# Mutating a nanobody against a helicase associated domain

The target was a helicase associated domain-containing protein from Prevotellaceae, possibly a single domain of it: MTQSERWQMQYGQVMAFIATNHRRPSKYYAEERLLWHWLRRNIKLMSKGELPIERKEKFEALIALDEKYRRVNQFK

The starting binder was a nanobody: QVQLQESGGGLVQAGGSLRLSCAASGRTDSIGSYGWFRQAPGKEREFVAAVFVSIDYTYNADSVKGRFTISRDNAKNTVSLQMNSLKPEDTAVYYCAANPKYSINVGDFKYWGQGTQVTVSS

Predicted complex (target, then binder):
Amino acid sequence: MTQSERWQMQYGQVMAFIATNHRRPSKYYAEERLLWHWLRRNIKLMSKGELPIERKEKFEALIALDEKYRRVNQFK
Amino acid sequence: QVQLQESGGGLVQAGGSLRLSCAASGRTDSIGSYGWFRQAPGKEREFVAAVFVSIDYTYNADSVKGRFTISRDNAKNTVSLQMNSLKPEDTAVYYCAANPKYSINVGDFKYWGQGTQVTVSS
């Protein structure tokens, strides 16, 4: 599996997590910790302008989904 | 324990189409993703496509993008691979694979089928 393919699979796992749980993965749960590390790393790369161009659209959609649920949770 | 069984392989002419199916049984509620892999003679197994439970996201390897489509029928516990515009270089044994929910090991899926042969003649 190439590095690009691995990223796409990990993206799918984090997207599925957020879509199912209506929140991002947490470092405080052992089964979520690696997903949390992946998410944190990519947020950092994006903020530095270092996220590869082929990943930007998908990662922005992931962040948008996370922000959508964060706003909903604030009004609960 | 999850079991995977592929079907739909065979001989097809270049430019033709073929549809592979994968039936999943056992503890399928523990599965978070499914994939298709292929292995040609003398080559390492390569990733083809993946689909994820609970989201409308699929990913195809660049070599098959635009030609192959992976899909999932949750009600039937089946995963399909529609293969269009087939080329002789698509000749391989095709494997269905599955991974548990939240799995960290995306490079090596946990469950594997036994494979189905696809042969594309020129």

The site was largely helical. The binder's CDR2 lay against target residues Gln8 to Ala16, its CDR3 reached target Phe17, Leu34 and Leu35, and its framework met target Met1, Glu5 and Met9. Numbering is sequential along each chain rather than by an antibody scheme.

All structures and binding changes were predicted by computer, and none was confirmed by measurement. Each trial mutated the baseline, meaning the best binder so far.

## Trial 1

Ser54Asp, Tyr57Leu and Val106Leu presumably made the binder far inferior to the baseline. No reliable pose emerged. The binder's Tyr57 had hydrogen-bonded to target Gln8 and packed against Tyr11, Gly12 and Lys58. Leucine lacks both ring and hydroxyl, a plausible cost, although the other mutations may have contributed.

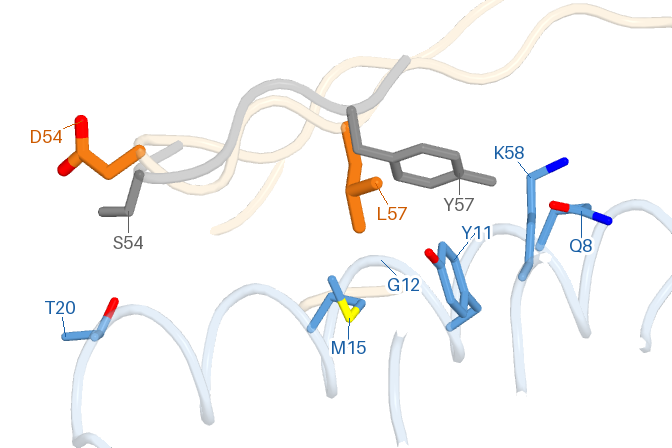
Tyr57Leu and Ser54Asp, laid onto the earlier pose near target Gln8, Tyr11 and Thr20, with old side chains gray, new ones orange and target residues blue. Here and below, any dashes link polar atoms that lie close in one sampled model; the text counts only contacts that most of the models share.

## Trial 2

With Phe52His, Ser54Thr and Tyr102Val, affinity was estimated to be much lower than the baseline's. Again the complex could not be modelled with confidence. Phe52 had covered target Met9, Gly12 and Gln13, while Tyr102 had rested on target Phe17 and Leu35. Polar histidine and small valine probably covered these surfaces less well.

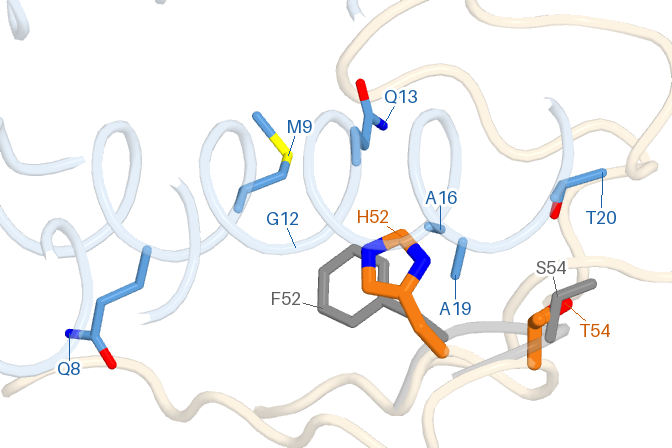
Phe52His and Ser54Thr beside target Met9, Gly12, Gln13 and Thr20.

## Trial 3

For Ile55Val, Lys101Pro and Ser103Gly, the takeaway was a large improvement in predicted binding, and this variant became the baseline. In CDR3, Ser103 had bonded through its backbone to target Gln13, whereas Gly103 formed a backbone-to-backbone hydrogen bond with target Glu31. Pro101 only grazed target Gln13, and Val55 kept target Met15 and Ala16 but left Gly12. The binder's Tyr57 also gained a hydrogen bond to target Lys58. Glycine's freedom and proline's rigidity may have settled the loop, but neither was tested alone.

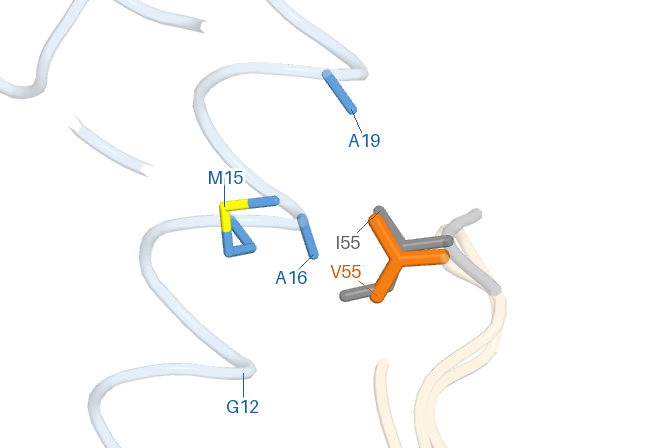
Ile55Val beside target Gly12, Met15 and Ala16.

## Trial 4

Ile104Phe, Val106Tyr and Gly107Tyr presumably left the binder far weaker than the baseline. Phe104 remained peripheral, Tyr106 lost valine's contact with target Met9, and Tyr107 gained a hydrogen bond to target Arg6. These modest changes did not explain so large a decline, though three added rings may have strained CDR3.

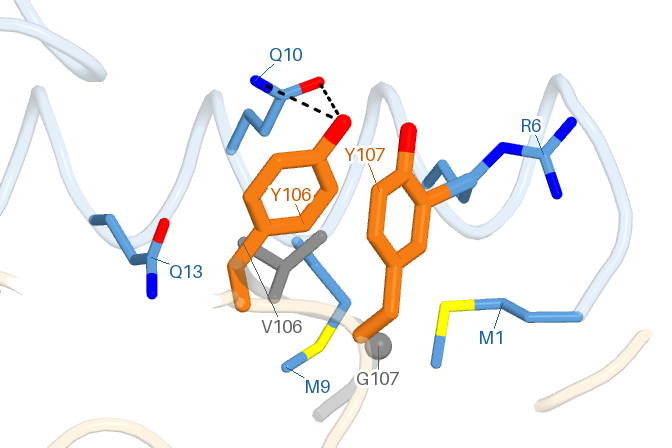
Val106Tyr and Gly107Tyr near target Arg6, Met9 and Gln10.

## Trial 5

The affinity of the Ser54Gln, Tyr57Gly and Gly103Ser variant was estimated to fall far below the baseline's. Gly57 retained none of tyrosine's contacts with target Gln8, Tyr11, Gly12 and Lys58, and Ser103 exchanged the target Glu31 bond for one to Gln13. These losses apparently outweighed a new hydrogen bond from Gln54 to target Thr20.

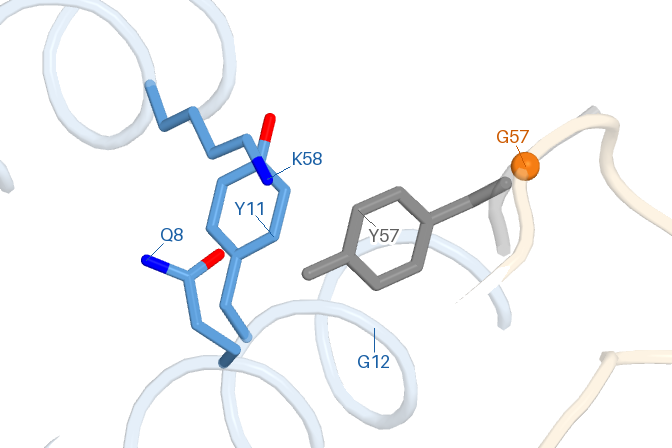
Tyr57Gly beside target Gln8, Tyr11, Gly12 and Lys58.

## Trial 6

With Val55Ile, Val106Leu and Asp108Glu, predicted binding held steady, and the baseline was retained. Ile55 regained target Gly12. Leu106 left target Arg6 and Met9 for Leu34, Leu35 and Trp38, while the longer Glu108 reached a salt bridge with target Arg6. Restoring isoleucine without a net penalty suggested that the earlier gain came mainly from CDR3, unless these mutations offset one another.

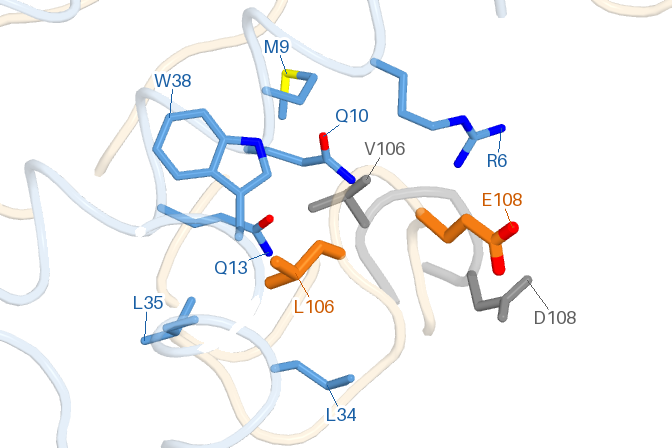
Val106Leu and Asp108Glu near target Arg6, Leu34, Leu35 and Trp38.

## Trial 7

Phe52Trp, Tyr57Arg and Ile104Val presumably made the binder far inferior to the baseline. Arg57 still lay against target Tyr11, but lost tyrosine's hydrogen bonds and brought a positive charge close to target Lys58, a likely repulsion. Trp52 lost contact with target Gln13, and Val104 stayed marginal.

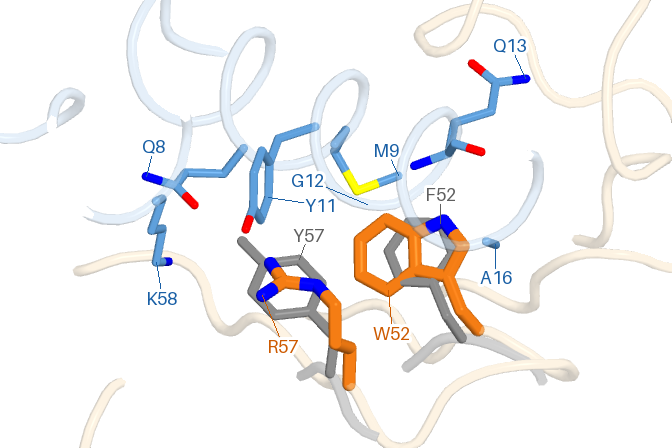
Tyr57Arg and Phe52Trp near target Met9, Tyr11, Gln13 and Lys58.

## Trial 8

For Phe52Asn, Gly103Ala and Gly107Arg, estimated affinity was much lower than the baseline's. Asn52 hydrogen-bonded to the backbone of target Gly12 but gave up the ring's packing. Ala103 lost the bond to target Glu31, and Arg107 found no lasting partner. The new polar contact was probably poor compensation.

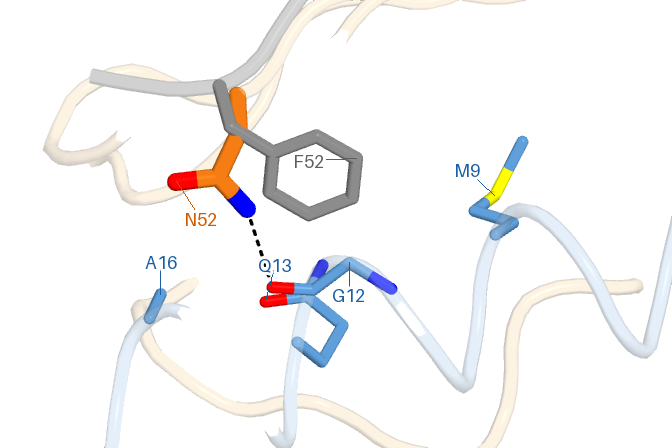
Phe52Asn beside target Met9, Gly12 and Gln13.

## Trial 9

Under Gly103Thr, Asn105Asp and Val106Leu, predicted binding deteriorated. Thr103 bonded to target Gln13 instead of Glu31, and the neighboring Tyr102 also left Glu31. Asp105 made no stable contact, and Leu106 merely brushed target Arg6 and Gln10. Serine, alanine and threonine at 103 had now all lacked the Glu31 bond, suggesting a loop shape that favored glycine.

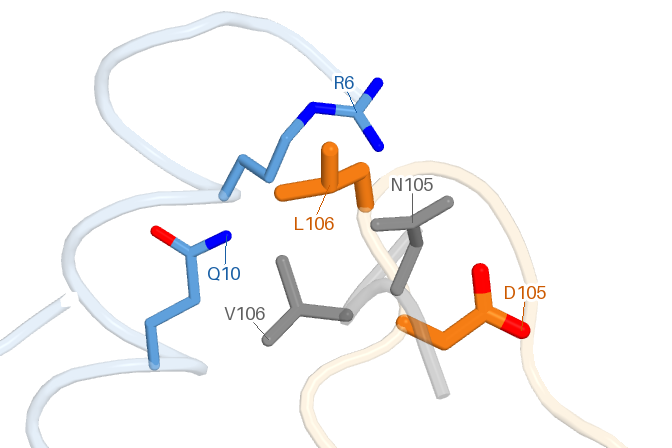
Val106Leu and Asn105Asp near target Arg6 and Gln10, with the old binder laid onto the new pose.

## Trial 10

Phe52Glu, Tyr57Arg and Tyr102Ile presumably left the binder far below the baseline. No dependable pose was found. All three mutations removed aromatic rings from the interface, including the one against target Phe17, Glu31 and Leu35, so the loss could not be assigned to any one.

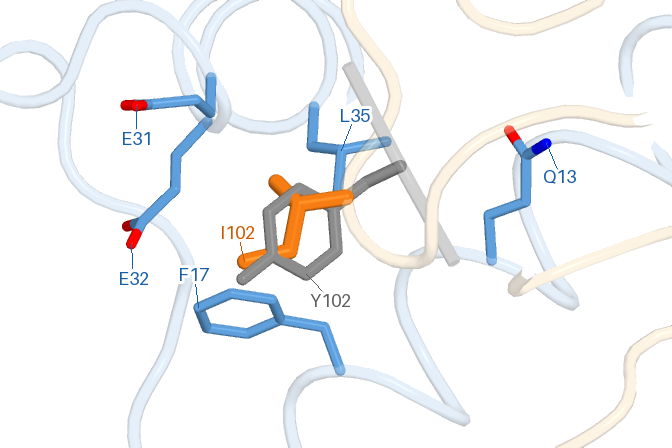
Tyr102Ile near target Phe17, Glu31 and Leu35.

## Trial 11

The Val55Trp, Tyr102Lys and Ile104Val variant had a much lower estimated affinity than the baseline. Its placement on the target was uncertain. Tryptophan may have crowded target Met15 and Ala16, where valine had fitted, and lysine was probably a poor substitute for a ring against target Phe17 and Leu35.

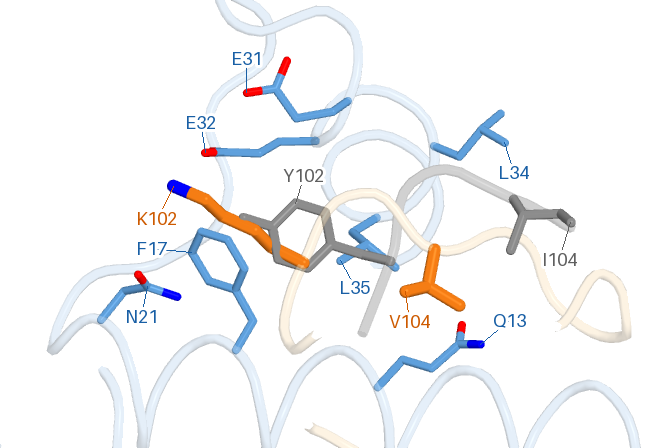
Tyr102Lys and Ile104Val near target Phe17, Glu31, Leu34 and Leu35.

## Trial 12

For Ser54His, Tyr102Gln and Gly107His, the takeaway was a sharp deterioration in predicted binding. His54 rested on target Thr20, and His107 scarcely reached target Arg6. Gln102 kept target Phe17 and Glu31 but traded Leu35 for Glu32. The binder's Gly103 and Tyr57 also lost their bonds to target Glu31 and Lys58, respectively, suggesting that both loops had loosened.

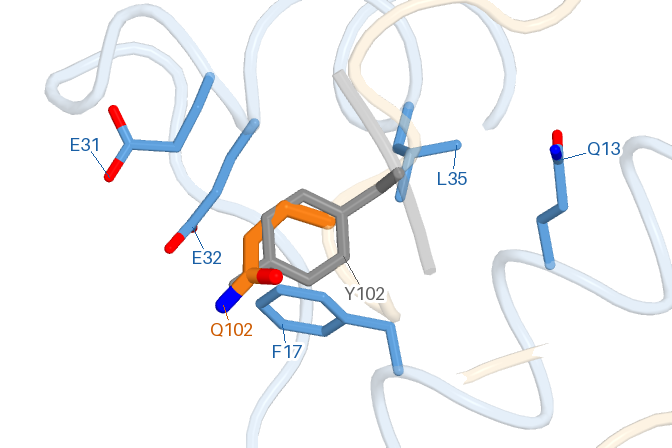
Tyr102Gln beside target Phe17, Glu31, Glu32 and Leu35.

## Trial 13

Phe52Tyr, Asn105Ser and Val106Leu presumably made the binder far inferior to the baseline. Tyr52 hydrogen-bonded to the backbone of target Met9 instead of packing against that residue, and Ser105 stayed peripheral. The binder's Ala50, Tyr102 and Gly103 lost their contacts with target Met9, Leu35 and Glu31, respectively. Leu106 packed as it had in the neutral sixth trial, making the added hydroxyl at 52 a likelier cause.

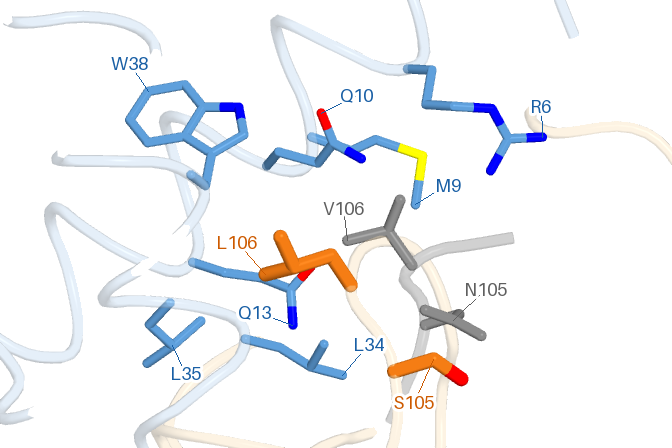
Val106Leu and Asn105Ser near target Gln10, Leu34, Leu35 and Trp38.

## Trial 14

With Ser33Gly, Asn99Leu and Ile104Thr, affinity was estimated to be higher than the baseline's, and the variant replaced it. In CDR3, Leu99 packed against target Gln13, where asparagine had made no lasting contact. Gly33 in CDR1 stayed off the target, and Thr104 only skimmed target Leu34. Elsewhere, the binder's Phe37 regained target Met1 and Ser54 met target Ala19, although Val55 left target Ala16. The leucine packing was a plausible contributor, but it was not isolated.

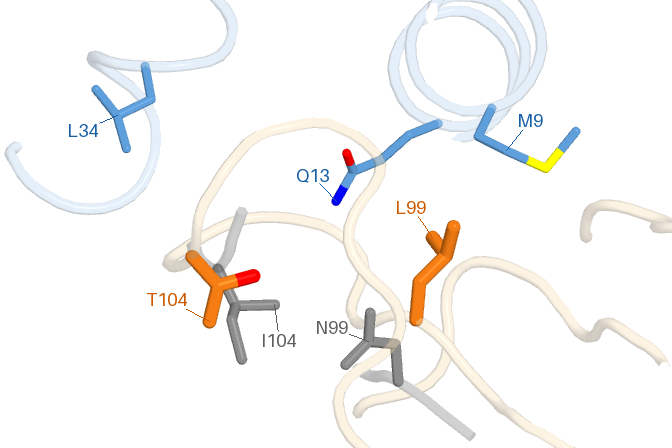
Ile104Thr and Asn99Leu near target Met9, Gln13 and Leu34.

## Trial 15

With Phe52Thr, Pro101His and Thr104Phe, predicted binding deteriorated relative to the new baseline. The pose shifted, and Phe104 packed broadly against the target, including Val14, Leu34, Leu35 and Trp38. His101 only grazed target Gln13. Thr52 kept just target Gly12, while the binder's Phe47 and Ala50 also left target Met9. Packing gained in one region apparently failed to repay that lost in another.

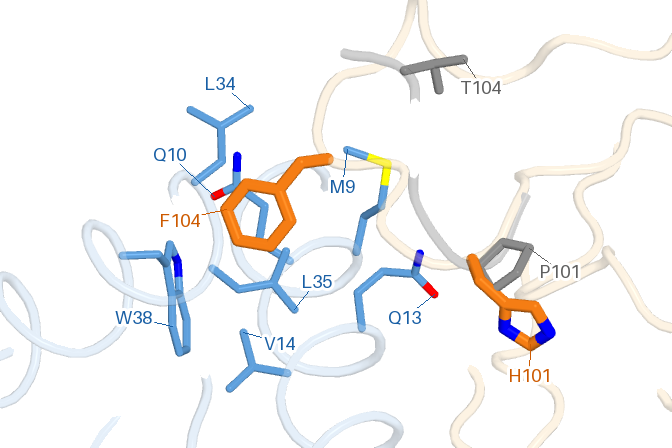
Thr104Phe and Pro101His near target Gln13, Leu34 and Trp38, with the old binder laid onto the new pose.

## Trial 16

Ser54Val, Tyr102Leu and Thr104Gly presumably left the binder far weaker than the baseline. Val54 kept target Ala19 but lacked the hydroxyl that had bonded to Thr20. Leu102 no longer reached target Leu35, and Gly104 remained marginal. Backbone bonds from the binder's Pro100 to target Gln13 and from Val106 to target Gln10 also disappeared, suggesting a less well seated CDR3.

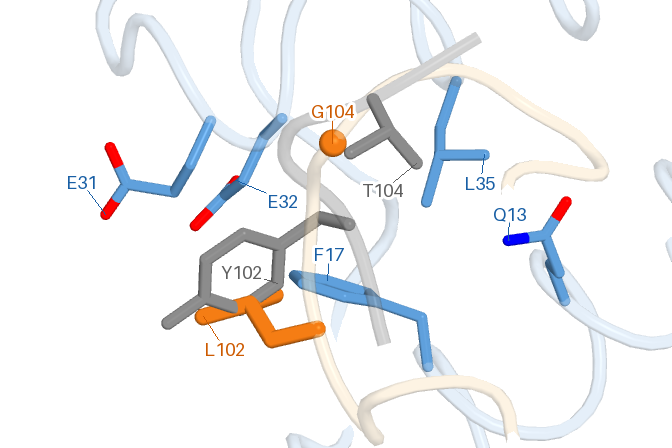
Tyr102Leu and Thr104Gly near target Phe17, Glu31, Leu34 and Leu35.

## What the target favored

The best design came from trial 14 and carried Ser33Gly, Ile55Val, Asn99Leu, Lys101Pro, Ser103Gly and Ile104Thr. Its interface was modelled with confidence, and its predicted binding was far stronger than the starting nanobody's.

Its sequence was: QVQLQESGGGLVQAGGSLRLSCAASGRTDSIGGYGWFRQAPGKEREFVAAVFVSVDYTYNADSVKGRFTISRDNAKNTVSLQMNSLKPEDTAVYYCAALPPYGTNVGDFKYWGQGTQVTVSS

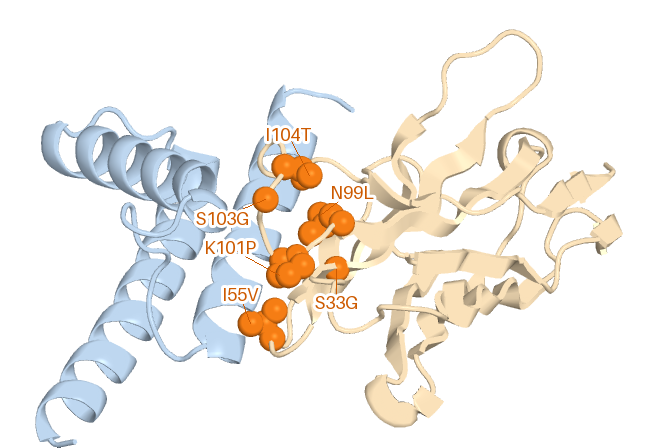
The final complex, with the target pale blue, the binder pale orange and side chains differing from the start as orange spheres.

The predictions favored three aromatic side chains on the binder: Phe52 over target Met9, Gly12 and Gln13; Tyr57 between target Gln8, Tyr11 and Lys58; and Tyr102 against target Phe17, Glu31 and Leu35. Every variant replacing one fared worse, although always alongside other mutations. The binder's Phe47, Ala50, Tyr59 and Phe109 completed the enclosure of target Met9.

In CDR3, the models favored Leu99 and Pro101, with Gly103 for backbone pairing to target Glu31. Valine or leucine at 106 could reach target Leu34, Leu35 and Trp38, and an acidic residue at 108 could pair with target Arg6. In CDR2, serine suited position 54 beside target Thr20, and valine or isoleucine suited 55 beside target Met15.

The predictions argued against positive charge near target Lys58, side chains at binder position 103, bulky replacements for Gly107, and trading aromatic packing for an isolated hydrogen bond.